A nanobody approaching this site on the Hpt domain-containing protein from Kordiimonas faced a mixed surface, where aromatic and aliphatic side chains lay among amides and acids, mostly on helices. The chemical problem was to cover the nonpolar groups without stranding the polar ones beside them. All structures here were predicted, and every verdict on binding came from computational assessment of their interfaces rather than from measurement.

The target sequence: MSDEDDFAYANDPELIEQFVNWTTEAVEELKTIVSNLAGDEVSTGDAAVRIYDLAHNIKGMGSSFDFPLMTDAGNSLCVYIKNLSGDQPVTQRVVDAHVKVFEVVLTHKIQGSGGEKGDAIRKRLAAIISET

The starting nanobody: QVQLQESGGGLVQAGGSLRLSCAASGSTSRIFNMGWYRQAPGKEREFVATIFNNGNAYYADSVKGRFTISRDNAKNTVYLQMNSLKPEDTAVYYCAVSLGFNVGRIDLVDYWGQGTQVTVSS

Numbering runs sequentially along each chain, without an antibody scheme. At the start, the binder's CDR3 placed F101 among target Q18, F19, W22, M61 and F65, with V103, R105 and L108 making further contacts. CDR1 supplied F32, and CDR2 supplied F52 and Y58. Each trial was made on the template, meaning the best design up to that point.

With Y58M, the first trial, the binder's predicted hold on the target loosened. The CDR2 tyrosine had rested against target Y9 and L15. The methionine variant could not be placed reliably, so any cost of trading a ring for a flexible chain remained conjecture.

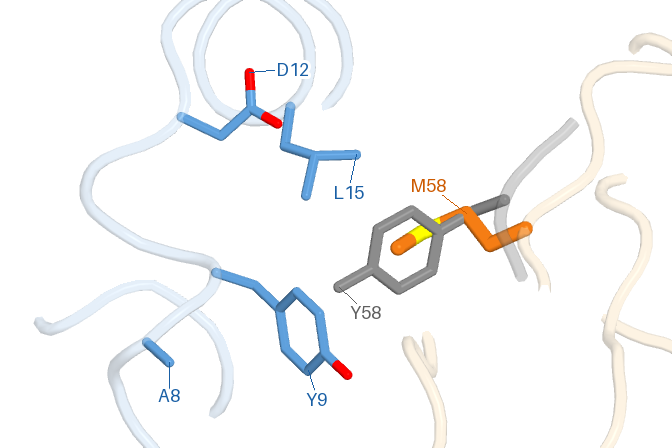
Y58M near target Y9, D12 and L15, with the old side chain gray, the new one orange and target residues blue. These views use one predicted model apiece and draw its polar contacts as dashes; the description keeps to bonds found in a majority of the models.

Next, F32Y, N56R and A57P were examined together, and predicted binding was greatly enhanced. Y32 kept the phenylalanine's contact with target W22. In CDR2, N56 had only grazed target Q18, whereas R56 lay against E14, a plausible partner for a positive charge. Neither alanine nor proline at 57 touched the target consistently. No mutation could be credited alone, and all three entered the template.

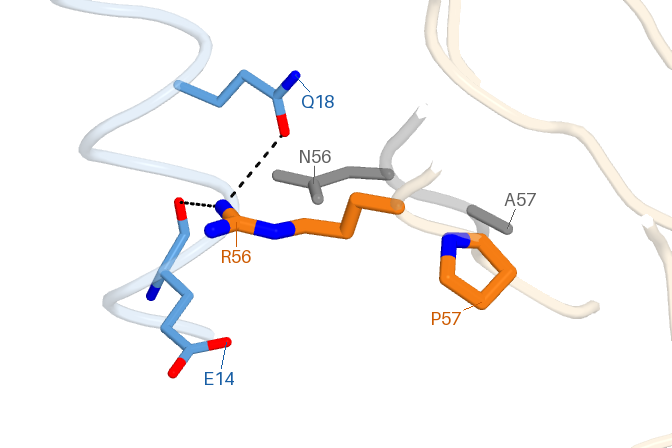
N56R and A57P, shown with target E14 and Q18.

As I read it, Y32V was a large loss for predicted binding. Valine still touched target W22, so contact alone was insufficient. A broad ring probably covered the indole better than a short, branched side chain could.

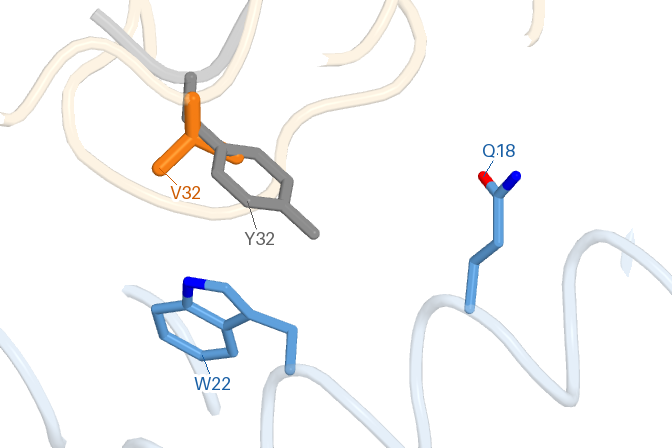
Y32V beside target Q18 and W22.

The thing to know about Y58K with G100D was that the pair sharply weakened the modelled interaction. Y58 had met target Y9 and L15, while G100 in CDR3 had only brushed W22 and N57. No dependable pose emerged. Either new charge might have been unwelcome beside nonpolar groups.

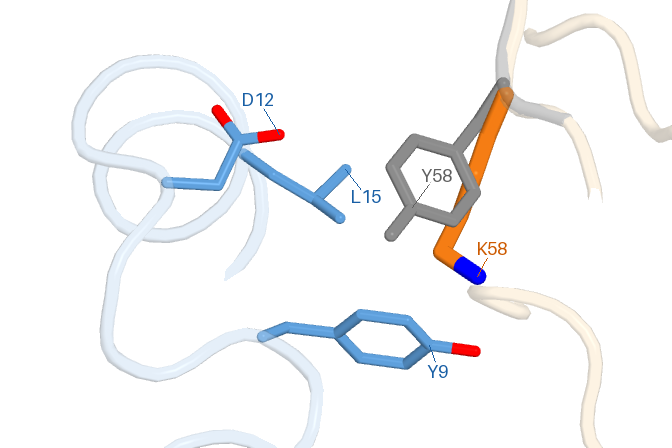
Y58K near target Y9, D12 and L15, with the variant laid onto the template's pose.

My reading of the prediction for Y58V was that it strengthened binding. Valine retained the contacts with target Y9 and L15, although binder V103 lost its backbone hydrogen bond to Y9 and its contact with L15. Those changes did not explain the gain. Given methionine's result, compact shape perhaps mattered more than hydrophobicity alone. V58 joined the template.

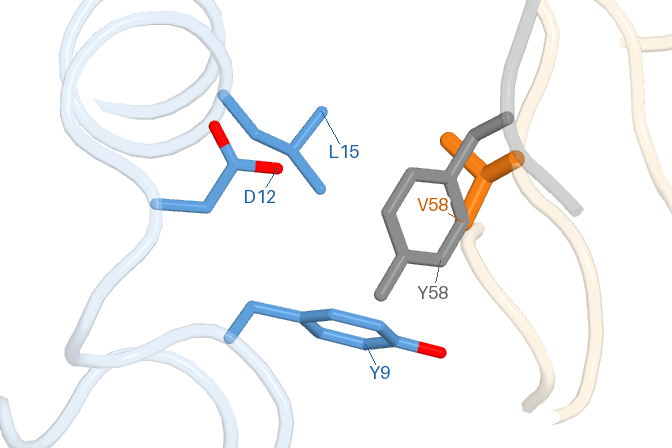
Y58V with target Y9, D12 and L15.

The variant carrying R56L and V103I was predicted to bind more strongly than the template. R56 had by then formed salt bridges with target D12 and E14. Leucine gave these up but kept contact with E14 and L15 and added Q18. In CDR3, isoleucine extended the reach of position 103 from target Y9 to L15 and M61. Binder N54 also gained a hydrogen bond to Q18, while F52 left L15. Better nonpolar coverage may have outweighed the salt bridges, and both mutations were carried forward.

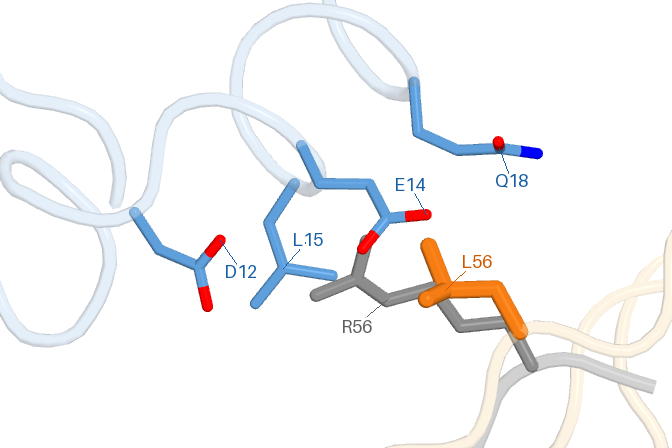
R56L among target D12, E14, L15 and Q18.

With L56F, the computed hold loosened greatly. The ring kept leucine's partners and reached target W22, but binder Y32 lost the hydrogen bond it made to Q18 in the template, and I103 exchanged L15 for F65. The extra bulk apparently disturbed its neighbours.

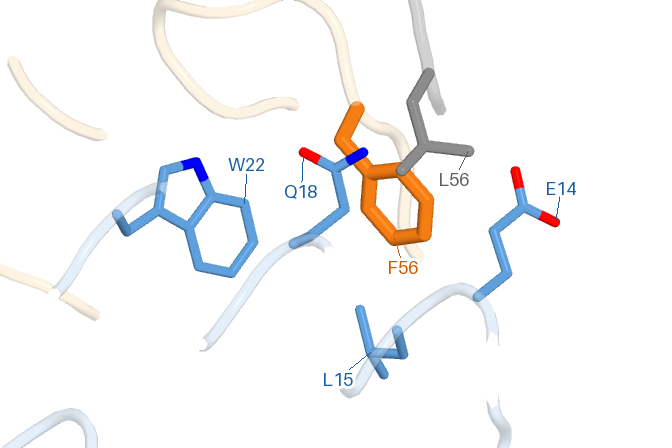
L56F among target E14, L15, Q18 and W22.

Then L56M, G100P and R105Y were examined, and predicted binding was severely diminished. The set replaced the leucine on target E14, L15 and Q18, constrained the CDR3 backbone, and removed an arginine that hydrogen-bonded to the backbone of target G60. Without a trustworthy pose, the cause stayed open.

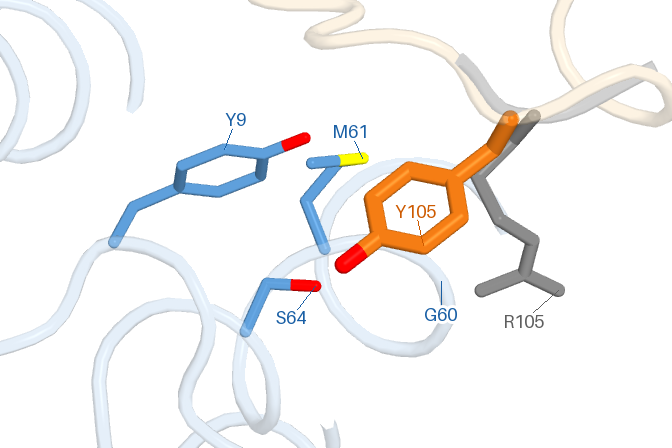
R105Y near target Y9, G60, M61 and S64, with the variant laid onto the template's pose.

To my eye, Y32F, F52W and L56Y together were a loss for modelled binding. The pose shifted. F32 lacked the hydroxyl for bonding to target Q18 but added N57 and M61 to its W22 contact. W52 reached beyond Q18 to M61 and F65, and Y56 lost E14. Despite other new contacts, binder F101 left Q18 and F19, and N54 lost its bond to Q18. The larger rings seemed to displace a better arrangement.

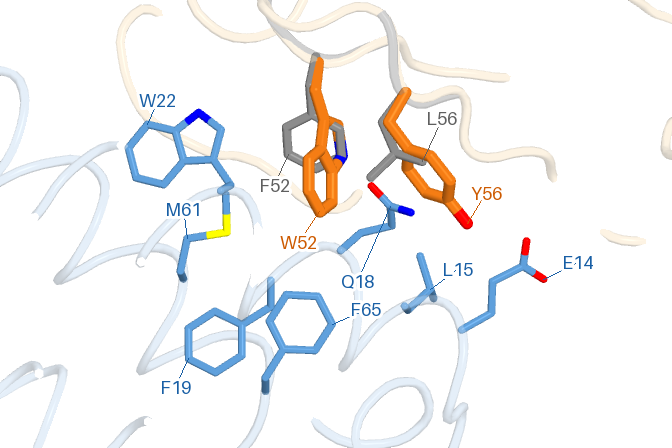
F52W and L56Y near target L15, Q18, W22, M61 and F65, with the old binder laid onto the new pose.

The main point about Y32Q, L56F and F101L was that they greatly weakened the predicted interaction. They removed the rings on target W22 and repeated the enlargement at 56. No reliable pose was found, though L56F had already been costly alone.

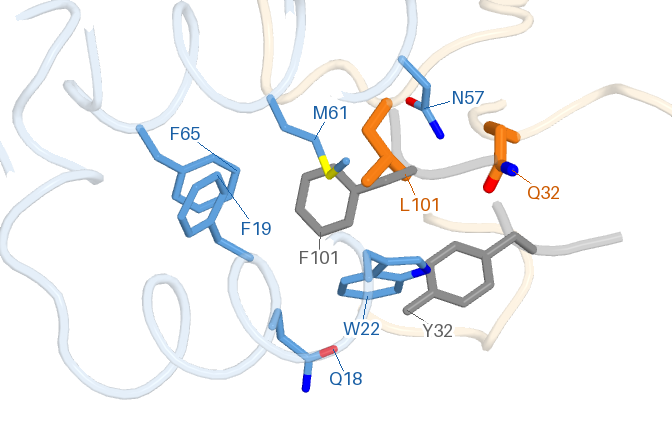
F101L and Y32Q near target Q18, F19, W22, M61 and F65.

My reading of F101L with I103V was a steep fall in expected binding. L101 kept target F19, W22, M61 and the backbone hydrogen bond to N57, but lost Q18 and F65. V103 gave up L15 while regaining a backbone bond to Y9, and binder N54 lost its bond to Q18. The smaller pair probably underfilled the site.

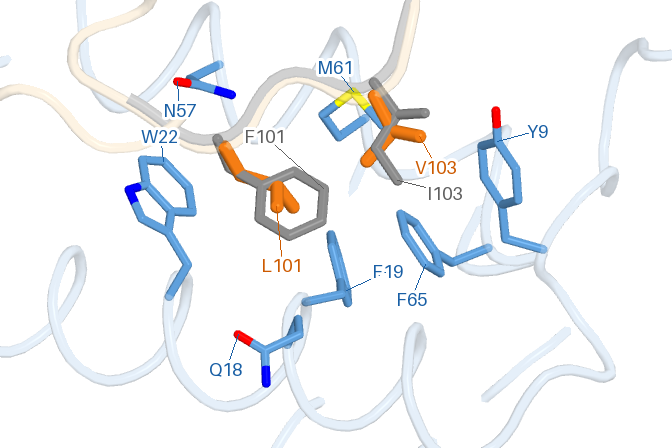
F101L and I103V with target Y9, Q18, F19, W22, M61 and F65.

The variant with N102V and D107S appeared, in the prediction, to bind less strongly than the template. Before and after, these CDR3 positions only skimmed target M61 and H56, respectively. The contacts offered no explanation, though loop shape might have changed.

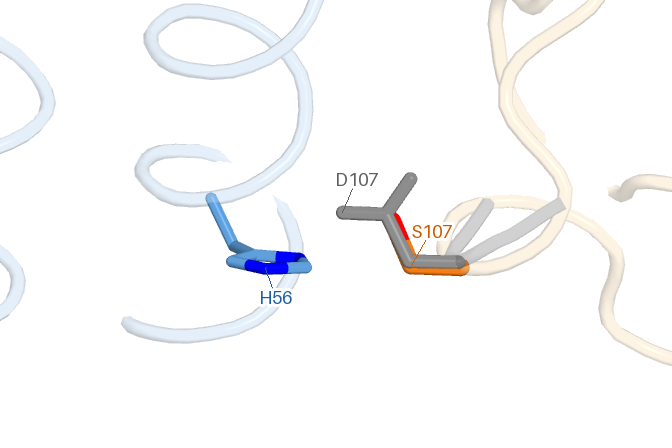
D107S beside target H56.

With Y32L and F52L, the modelled hold slackened drastically. L32 lost the hydrogen bond to target Q18 and scarcely reached W22, while L52 lost the ring's contact with Q18 and found no steady replacement. New contacts from binder V58 and I103 did not compensate, suggesting that leucine lacked the necessary reach at one or both positions.

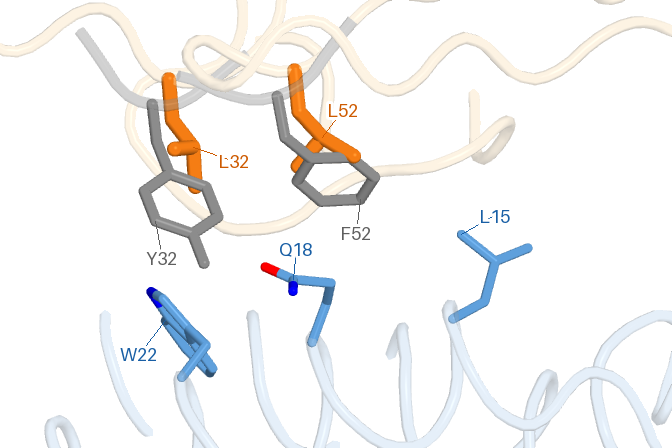
Y32L and F52L near target L15, Q18 and W22.

When Y32F, F52K and G100N were examined, predicted binding was heavily diminished. They removed the hydroxyl and a ring that had engaged target Q18, and added a side chain near W22 and N57. The variant had no credible pose, leaving their effects unresolved.

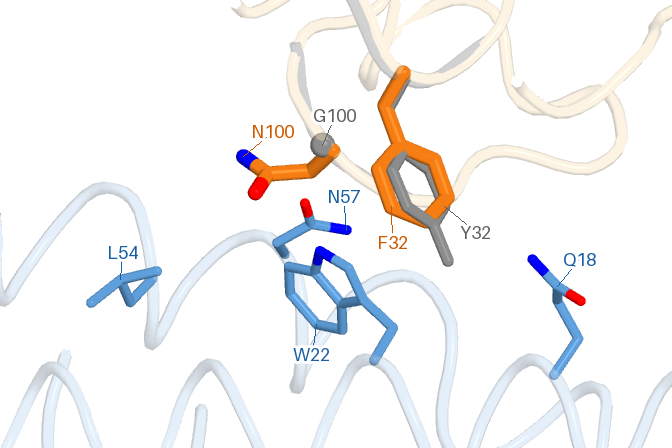
G100N and Y32F near target Q18, W22 and N57, with the variant laid onto the template's pose.

As I saw it, F101L alone was a major loss for computed binding. Leucine again kept the backbone bond to target N57 but fell short of Q18 and F65, and binder N54 again lost its bond to Q18. New contacts from binder F52 to L15 and I103 to F65 were no substitute. This isolated the value of F101, whose ring presumably spanned the hydrophobic cluster better.

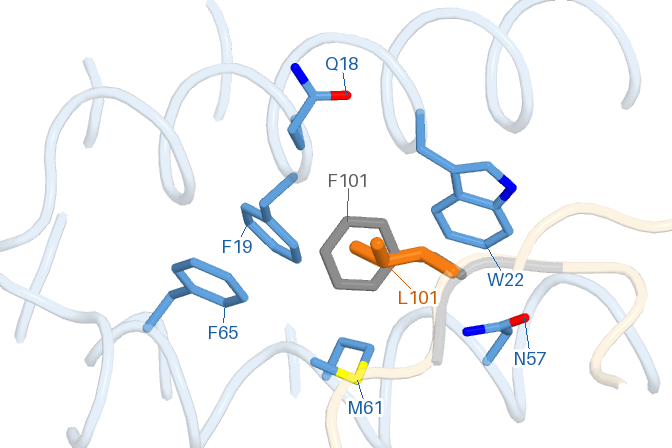
F101L among target Q18, F19, W22, N57, M61 and F65.

The thing to note about F52Y, N54V and L108N was that they severely weakened the predicted interaction. F52 and N54 had both engaged target Q18, and L108 had rested on H56 and M61. No pose was dependable, but valine could not replace an amide's hydrogen bonding, and asparagine probably covered methionine poorly.

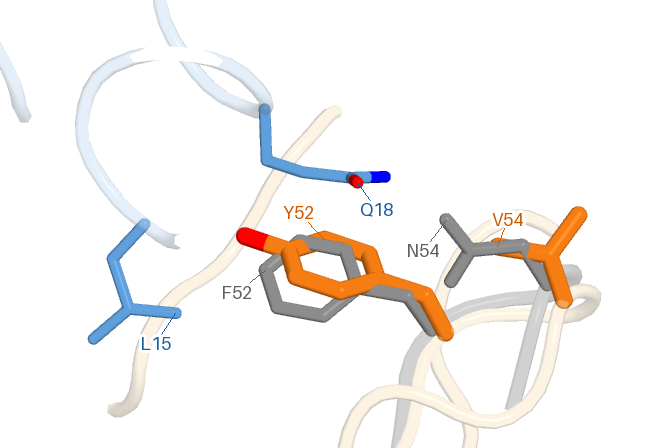
N54V and F52Y near target L15 and Q18, with the variant laid onto the template's pose.

My reading of L56N, G100M and F101Q was that they greatly reduced expected binding. Amides replaced the nonpolar side chains on target L15 and the W22 cluster, and methionine added bulk at 100. The complex could not be modelled with confidence, though lost hydrophobic coverage was a plausible cause.

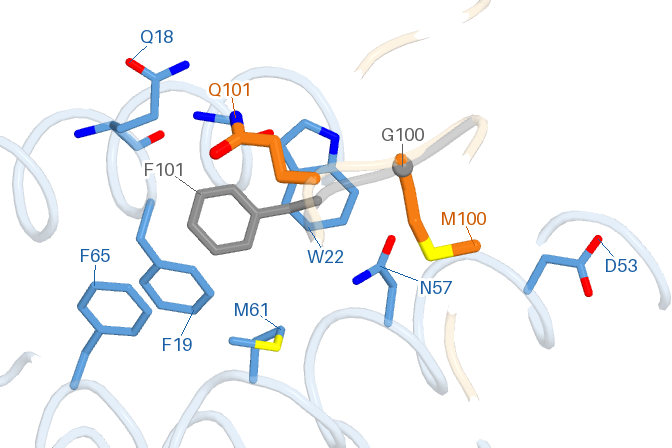
F101Q and G100M near target Q18, F19, W22, N57 and M61, with the variant laid onto the template's pose.

The best design overall carried F32Y, N56L, A57P, Y58V and V103I. It had a confidently modelled interface and was predicted to bind far better than the start.

Its sequence: QVQLQESGGGLVQAGGSLRLSCAASGSTSRIYNMGWYRQAPGKEREFVATIFNNGLPVYADSVKGRFTISRDNAKNTVYLQMNSLKPEDTAVYYCAVSLGFNIGRIDLVDYWGQGTQVTVSS

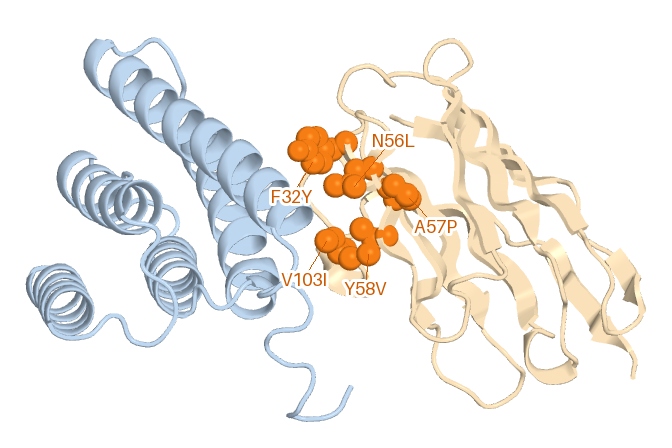
The whole final complex, target pale blue and binder pale orange, with side chains that differ from the start as orange spheres.

For this target, the predictions favored phenylalanine at binder position 101, spanning target Q18, F19, W22, M61 and F65, and an aromatic ring at 32 against W22. Around target Q18, they favored the combination of binder Y32 and N54 as hydrogen-bond partners with F52 alongside. Target L15 was best covered by aliphatic side chains: leucine at 56, valine at 58 and isoleucine at 103. Binder R105 and L108 completed the interface at target G60, H56 and M61, though neither was tested alone. The predictions argued against shrinking the rings at 32 and 101, putting a ring at 56, or using a long, flexible chain at 58. Every variant replacing binder G100 also fared badly, but always alongside other mutations, so keeping that glycine remained a precaution.